# Substitutions in a nanobody against a GIY-YIG nuclease

A tyrosine on a β-strand stood out among the many small, aliphatic side chains of this site. The target was a GIY-YIG nuclease family protein from Gammaproteobacteria, possibly one domain of it, and the binder was a nanobody. Every structure and binding effect described here was computed, not measured.

Target sequence: MNHQNTPAATPWYVYMVRCCDDSLYTGITSDPVRRARQHNGDLVNGARYTRVRRPVTLVFVEAAVNRSAAAKREHAIKSMSRNRKESLVQQSHEVNQLQASANNH

Starting nanobody: EVQLVESGGGVVQPGGSLRLSCAASGSIASFIALAWYRQAPGKQRELVALILRSGNGDSADSVKGRFTISRVNAKDTVYLQMNSLRPEDTALYYCYMFLIRGLRQYHYWGQGTLVTVSS

Backbone model:
Amino acid sequence: MNHQNTPAATPWYVYMVRCCDDSLYTGITSDPVRRARQHNGDLVNGARYTRVRRPVTLVFVEAAVNRSAAAKREHAIKSMSRNRKESLVQQSHEVNQLQASANNH
Amino acid sequence: EVQLVESGGGVVQPGGSLRLSCAASGSIASFIALAWYRQAPGKQRELVALILRSGNGDSADSVKGRFTISRVNAKDTVYLQMNSLRPEDTALYYCYMFLIRGLRQYHYWGQGTLVTVSS
């Protein structure tokens, strides 16, 4: 096993954040918690949509075998009705205990 | 703290099958991702298969159709069924589980189980 500083491979993730206006934003990332911090402005390179709707809360994360699979899943989720998106969020919230952004300061 | 222990590795001929198991010391129901990785000598660790909380599984292109991941939450165990094994599947196979709790991400790795495919 190579013990050098090469980072371990991780899956790609599809995620949703809930914005302050209760809208849902869907994206993909290799680092869901860091991406949520970017959306909230704790780190650079957020998104225009979420910048004006802060604070945002990470409410859904789902792994994918690679970036292409994550992008396909992202597209599918974006096409879902709001009710179906909320069902995904509820299942994720009950199991993963995703935290609101209240402690970002 | 969750500990992962893999088992089921061994020596097998090309075309053979093995079933790997990964026993977790705690509940796996809450984990976002449960997966198998492998690392062959001189190569980087690569994702082989993952399974979602929903039960949907997927595999890397290099093993698609030959390897199937599954989970049994009641046993806190993840499996990898490997069929039609080839010499290039020789590697150390690792169990991986991913959890987000609060503002922290937790990556859990097992110690690995060796699979050798050779005549």

Numbering runs sequentially along each chain, without an antibody scheme. Each variant was made from, and compared with, the best design so far, the incumbent.

## The target's strands and adjoining loops

The first variant combined L52W in CDR2 with H107Y in CDR3 and scored far below the starting design. Binder Leu52 had rested on target Glu62 and Ala63, while His107 only grazed target Thr10. The variant could not be placed reliably. An indole may have been too bulky against the strand, but either substitution could have been responsible.

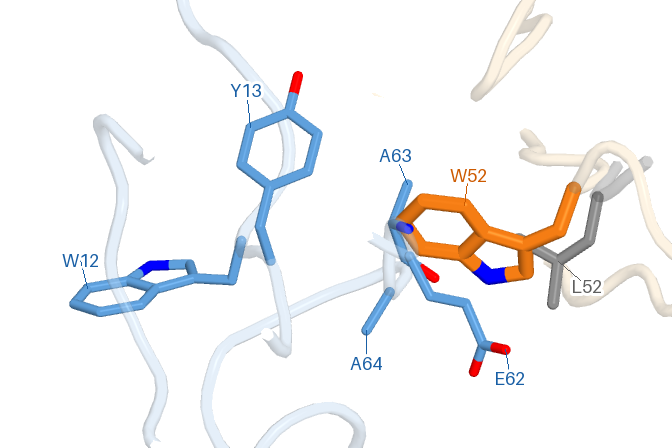
L52W laid onto the earlier design's pose near target Glu62, Ala63 and Ala64, with the old side chain gray, the new one orange and target residues blue. In every panel, a dashed line is a polar contact in that particular model; the text counts only contacts that most of the models share.

L50V in CDR2, with R101K in CDR3, was predicted to weaken binding. Binder Leu50 had spanned target Ala63, Ala64 and Val65, and the shorter valine no longer reached Ala63. Binder Gln105 also lost its hydrogen bond to the target's Val33 backbone. Neither residue at 101 made steady contact, so the shortened side chain was the likelier cause.

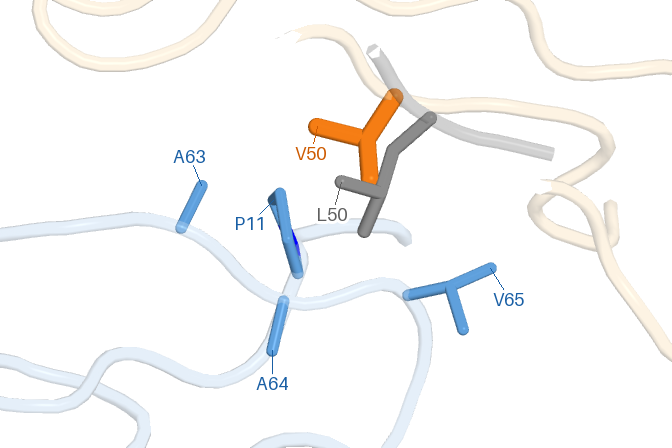
L50V beside target Ala63, Ala64 and Val65.

Y96K, at the base of CDR3, brought a large predicted loss. Binder Tyr96 had packed against target Pro11 and hydrogen-bonded to target Tyr13, and with lysine no dependable pose emerged. A flexible, charged chain was probably a poor replacement for a flat ring against proline.

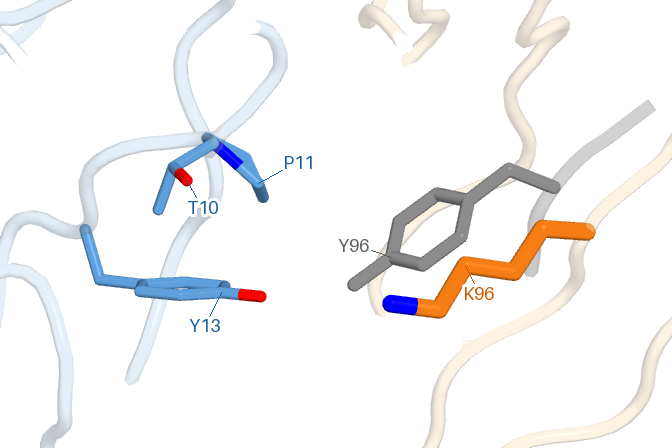
Y96K near target Thr10, Pro11 and Tyr13.

Pairing I32V in CDR1 with L50E gave a variant far inferior by the score. Binder Ile32 had touched target Val61, and the model now found no convincing placement. Valine offered less reach, and glutamate brought charge to the nonpolar Ala63–Val65 stretch of the target. Both were plausible causes.

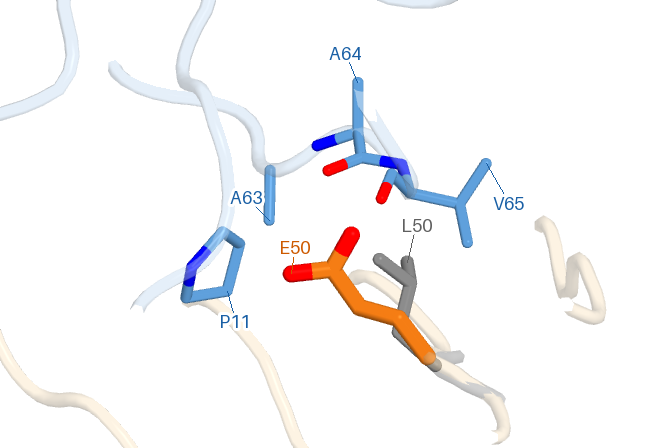
L50E laid onto the earlier design's pose near target Ala63, Ala64 and Val65.

## The helices and the strand beside them

For S30F in CDR1 with I100F in CDR3, the predicted effect was negative. Binder Phe30 packed on target Val95, which serine had only brushed. Phe100 kept isoleucine's contacts with target Pro32, Val33 and Val61 but traded Leu98 for Leu58. Binder Leu50 came away from target Ala64 and Val65, and Gln105 lost its backbone hydrogen bond, suggesting that the added bulk shifted the nanobody.

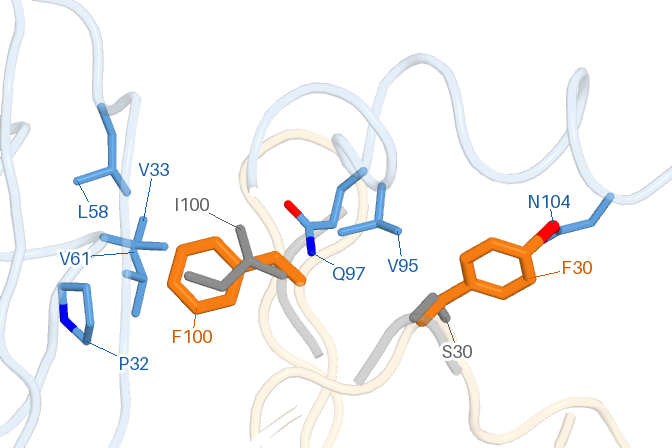
I100F and S30F among target Pro32, Val33, Leu58, Val61 and Val95.

The CDR2 pair L50G and L52F scored far below the incumbent. The two binder leucines had covered target Glu62 through Val65, and the variant had no trustworthy pose. Glycine removed a nonpolar side chain and phenylalanine enlarged its neighbor, so their effects could not be separated.

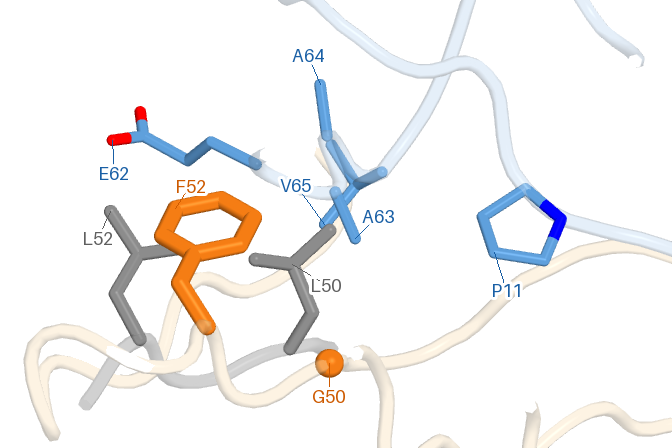
L52F and L50G beside target Glu62 through Val65.

R53S, also in CDR2, left the score essentially unchanged. Binder Arg53 had leaned on target Val95, whereas serine packed against and hydrogen-bonded to target Glu62. Binder Leu52 meanwhile lost Glu62 and Ala63, perhaps cancelling the benefit. The starting design remained the incumbent.

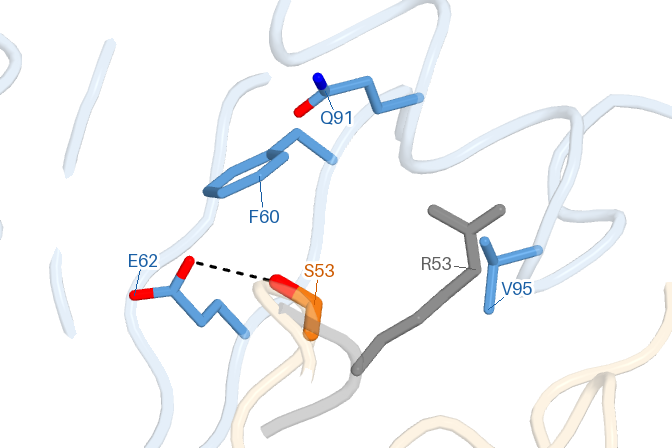
R53S near target Glu62 and Val95.

## CDR2 at the strand edge and the tip of CDR3

L52R with G102N in CDR3 was predicted to strengthen binding, and this variant became the incumbent. Binder Arg52 still packed on target Glu62 and now hydrogen-bonded to the Ala63 backbone. Arginine suited the spot chemically, with a nonpolar stem and a positive, hydrogen-donating tip near an acidic residue. Asn102 lightly touched target Gln97, Ala100 and Ser101, where glycine had made no steady contact, and binder Tyr96 gained target Thr10. Neither substitution was tested alone.

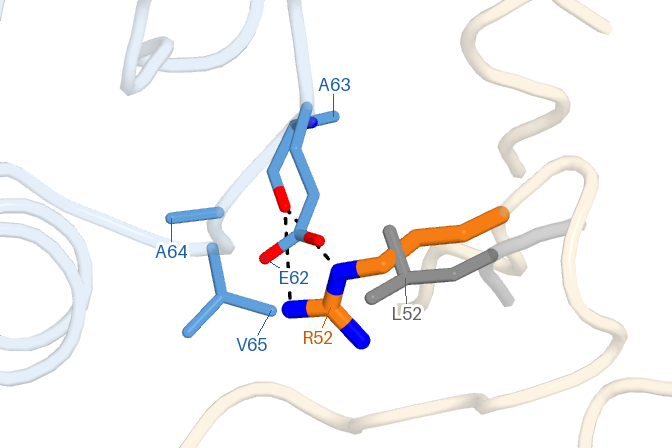
L52R beside target Glu62, Ala63 and Ala64.

R53G produced a predicted gain and was carried forward. In the incumbent, binder Arg53 had hydrogen-bonded to target Ser92 and packed on Val95. Glycine scarcely reached Val95, and binder Ile100 lost target Val61, so the contacts did not explain the gain. Extra backbone freedom beside Arg52 was one possibility.

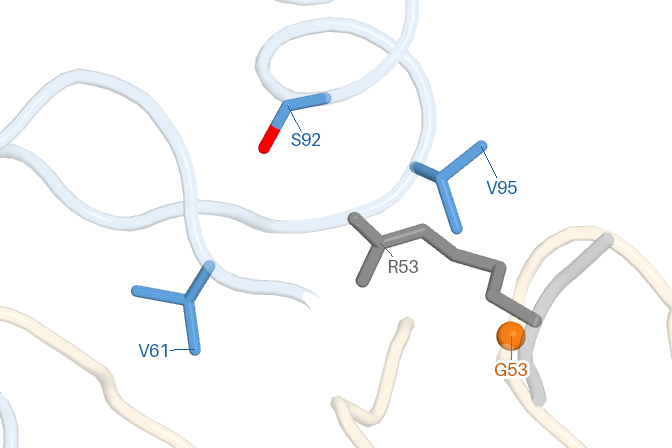
R53G near target Ser92 and Val95.

R52F together with F98A in CDR3 was inferior by the score. Binder Phe52 packed on target Glu62 and Ala63 but could not make arginine's hydrogen bond. Phe98 had lain against target Tyr13 and Pro32, while alanine only skimmed Tyr13. Although binder His107 gained target Thr10, Ile32 lost target Val61 and Gln105 lost its hydrogen bonds to target Asp31 and Val33. Either substitution might have loosened the interface.

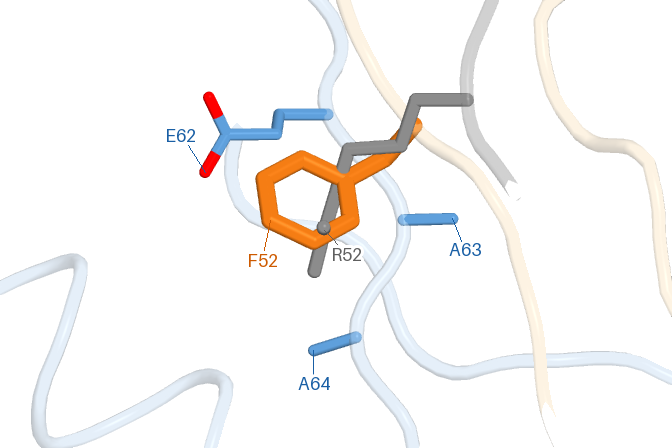
R52F beside target Glu62, Ala63 and Ala64.

N102Q made no appreciable difference to the score and was not kept. Binder Asn102 had by then packed on target Ala100 and hydrogen-bonded to the Ser101 backbone. The longer glutamine held no steady contact, suggesting that those interactions contributed little.

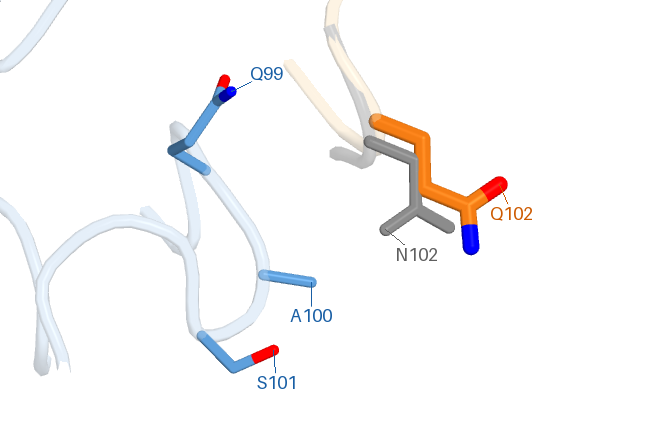
N102Q near target Gln99, Ala100 and Ser101.

R101K alone scored level with the incumbent, which stayed. Both positively charged side chains merely grazed target Gln97. This supported the inference that L50V had caused the earlier paired loss, although the background had since changed.

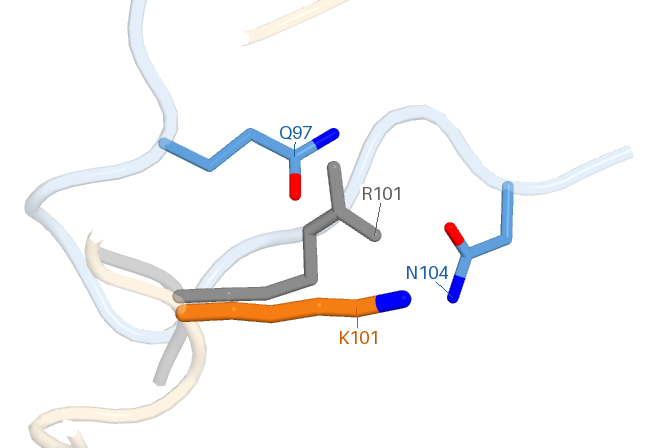
R101K near target Gln97 and Asn104.

## Around Tyr13 and the C-terminal region

S54W in CDR2 with F98I led to a predicted loss. Binder Ser54 had lacked a steady partner, while tryptophan spread across target Phe60, Glu62, Gln91, Ser92 and Val95. Ile98 kept target Tyr13 but lost Pro32. As with F98A, removing the ring may have been costly, though the tryptophan could also have been responsible. A broader footprint did not ensure a better score.

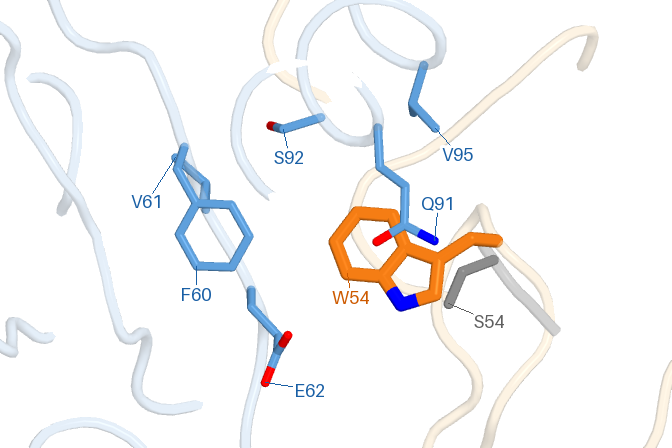
S54W among target Phe60, Glu62, Gln91, Ser92 and Val95.

With A33M in CDR1 and L99K in CDR3, the predicted effect was positive, and the variant became the incumbent. Binder Ala33 had hardly reached target Ala63, whereas the long, flexible methionine packed on both Pro11 and Ala63. Position 99 made no steady contact before or after. Binder Ile100 regained target Val61, Leu103 gained target Leu58, and Leu50 gave up Ala63. Filling nonpolar space was the natural inference, but Lys99 could have helped indirectly.

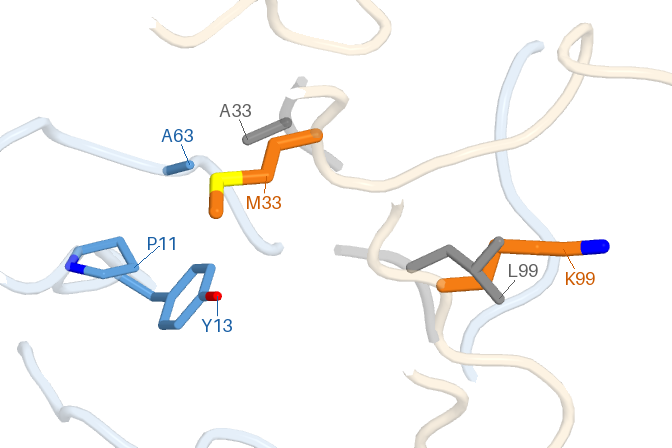
A33M and L99K, with target Pro11, Tyr13 and Ala63.

S30Q with G53W had a neutral predicted effect and was set aside. Unlike glycine, binder Trp53 packed on target Phe60, Gln91, Ser92 and Val95 and hydrogen-bonded to the Val61 backbone. Binder Ile32 gained target Leu98, and Leu50 recovered Ala63. Perhaps offsetting this, Gln30 lacked serine's hydrogen bond to the target's Val95 backbone, and Gln105 lost its bond to Val33.

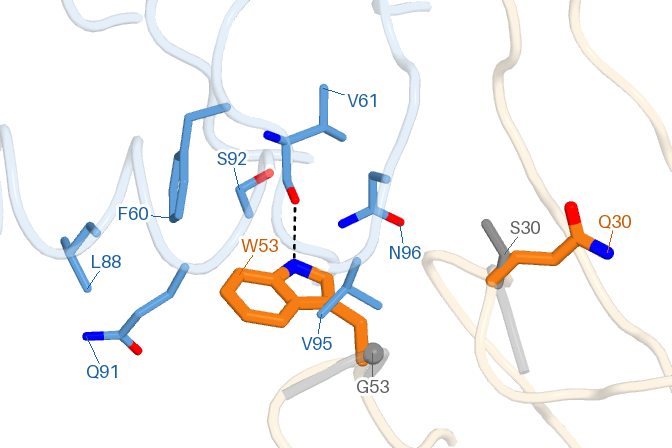
G53W and S30Q near target Phe60, Val61, Gln91, Ser92 and Val95.

S30G with N102R scored about the same as the incumbent and did not replace it. Binder Gly30 lost the Val95 hydrogen bond and just brushed target Leu98. Asn102 had bonded to the backbones of target Gln97, Leu98 and Ala100, while arginine only packed on target Ala102. Binder Leu50 regained Ala63. The loop hydrogen bonds appeared to be replaceable.

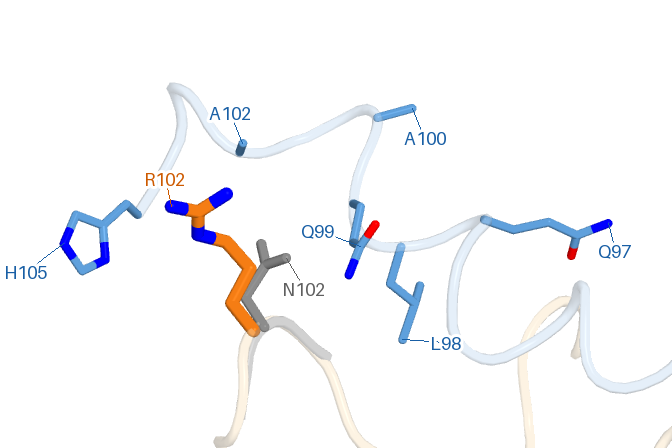
N102R near target Gln97, Leu98, Ala100 and Ala102.

## The assembled interface

The best design carried A33M, L52R, R53G, L99K and G102N. It scored far above the start, and its modelled interface was confident.

Final nanobody: EVQLVESGGGVVQPGGSLRLSCAASGSIASFIMLAWYRQAPGKQRELVALIRGSGNGDSADSVKGRFTISRVNAKDTVYLQMNSLRPEDTALYYCYMFKIRNLRQYHYWGQGTLVTVSS

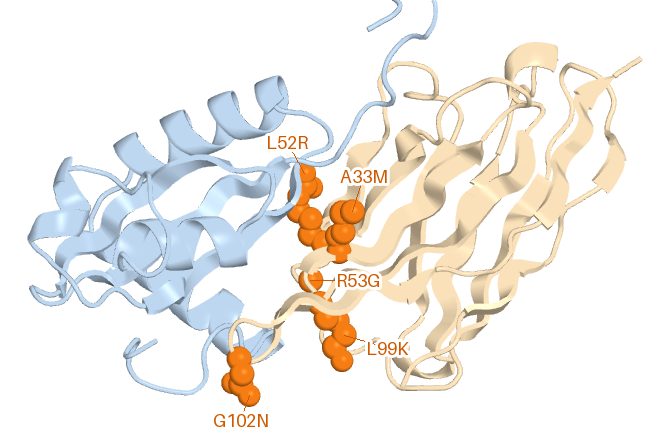
The final complex, with the target pale blue, the binder pale orange and side chains that differ from the start as orange spheres.

The predictions favored nonpolar coverage of the target's strands and neighboring residues: binder Leu50 on Ala64 and Val65, Met33 between Pro11 and Ala63, Ile32 and Phe98 at Tyr13, and Ile100 among Pro32, Val33, Val61 and Leu98. Polar contacts accompanied this packing, with binder Arg52 at target Glu62 and the Ala63 backbone, and Gln105 at target Asp31 and Val33. Most of these preferences rested on paired substitutions or on contacts alone.

The single substitutions favored glycine over arginine at binder position 53 and tyrosine over lysine at 96, although Tyr96 was not among the final design's main contacts. Positions 101 and 102 tolerated the polar alternatives tried. Changes to avoid, judging by the variants that contained them, were a shorter or charged residue at 50, an aromatic at 52 or 100, and loss of the ring at 98. Added aromatic packing around target Val95 never came with a predicted gain.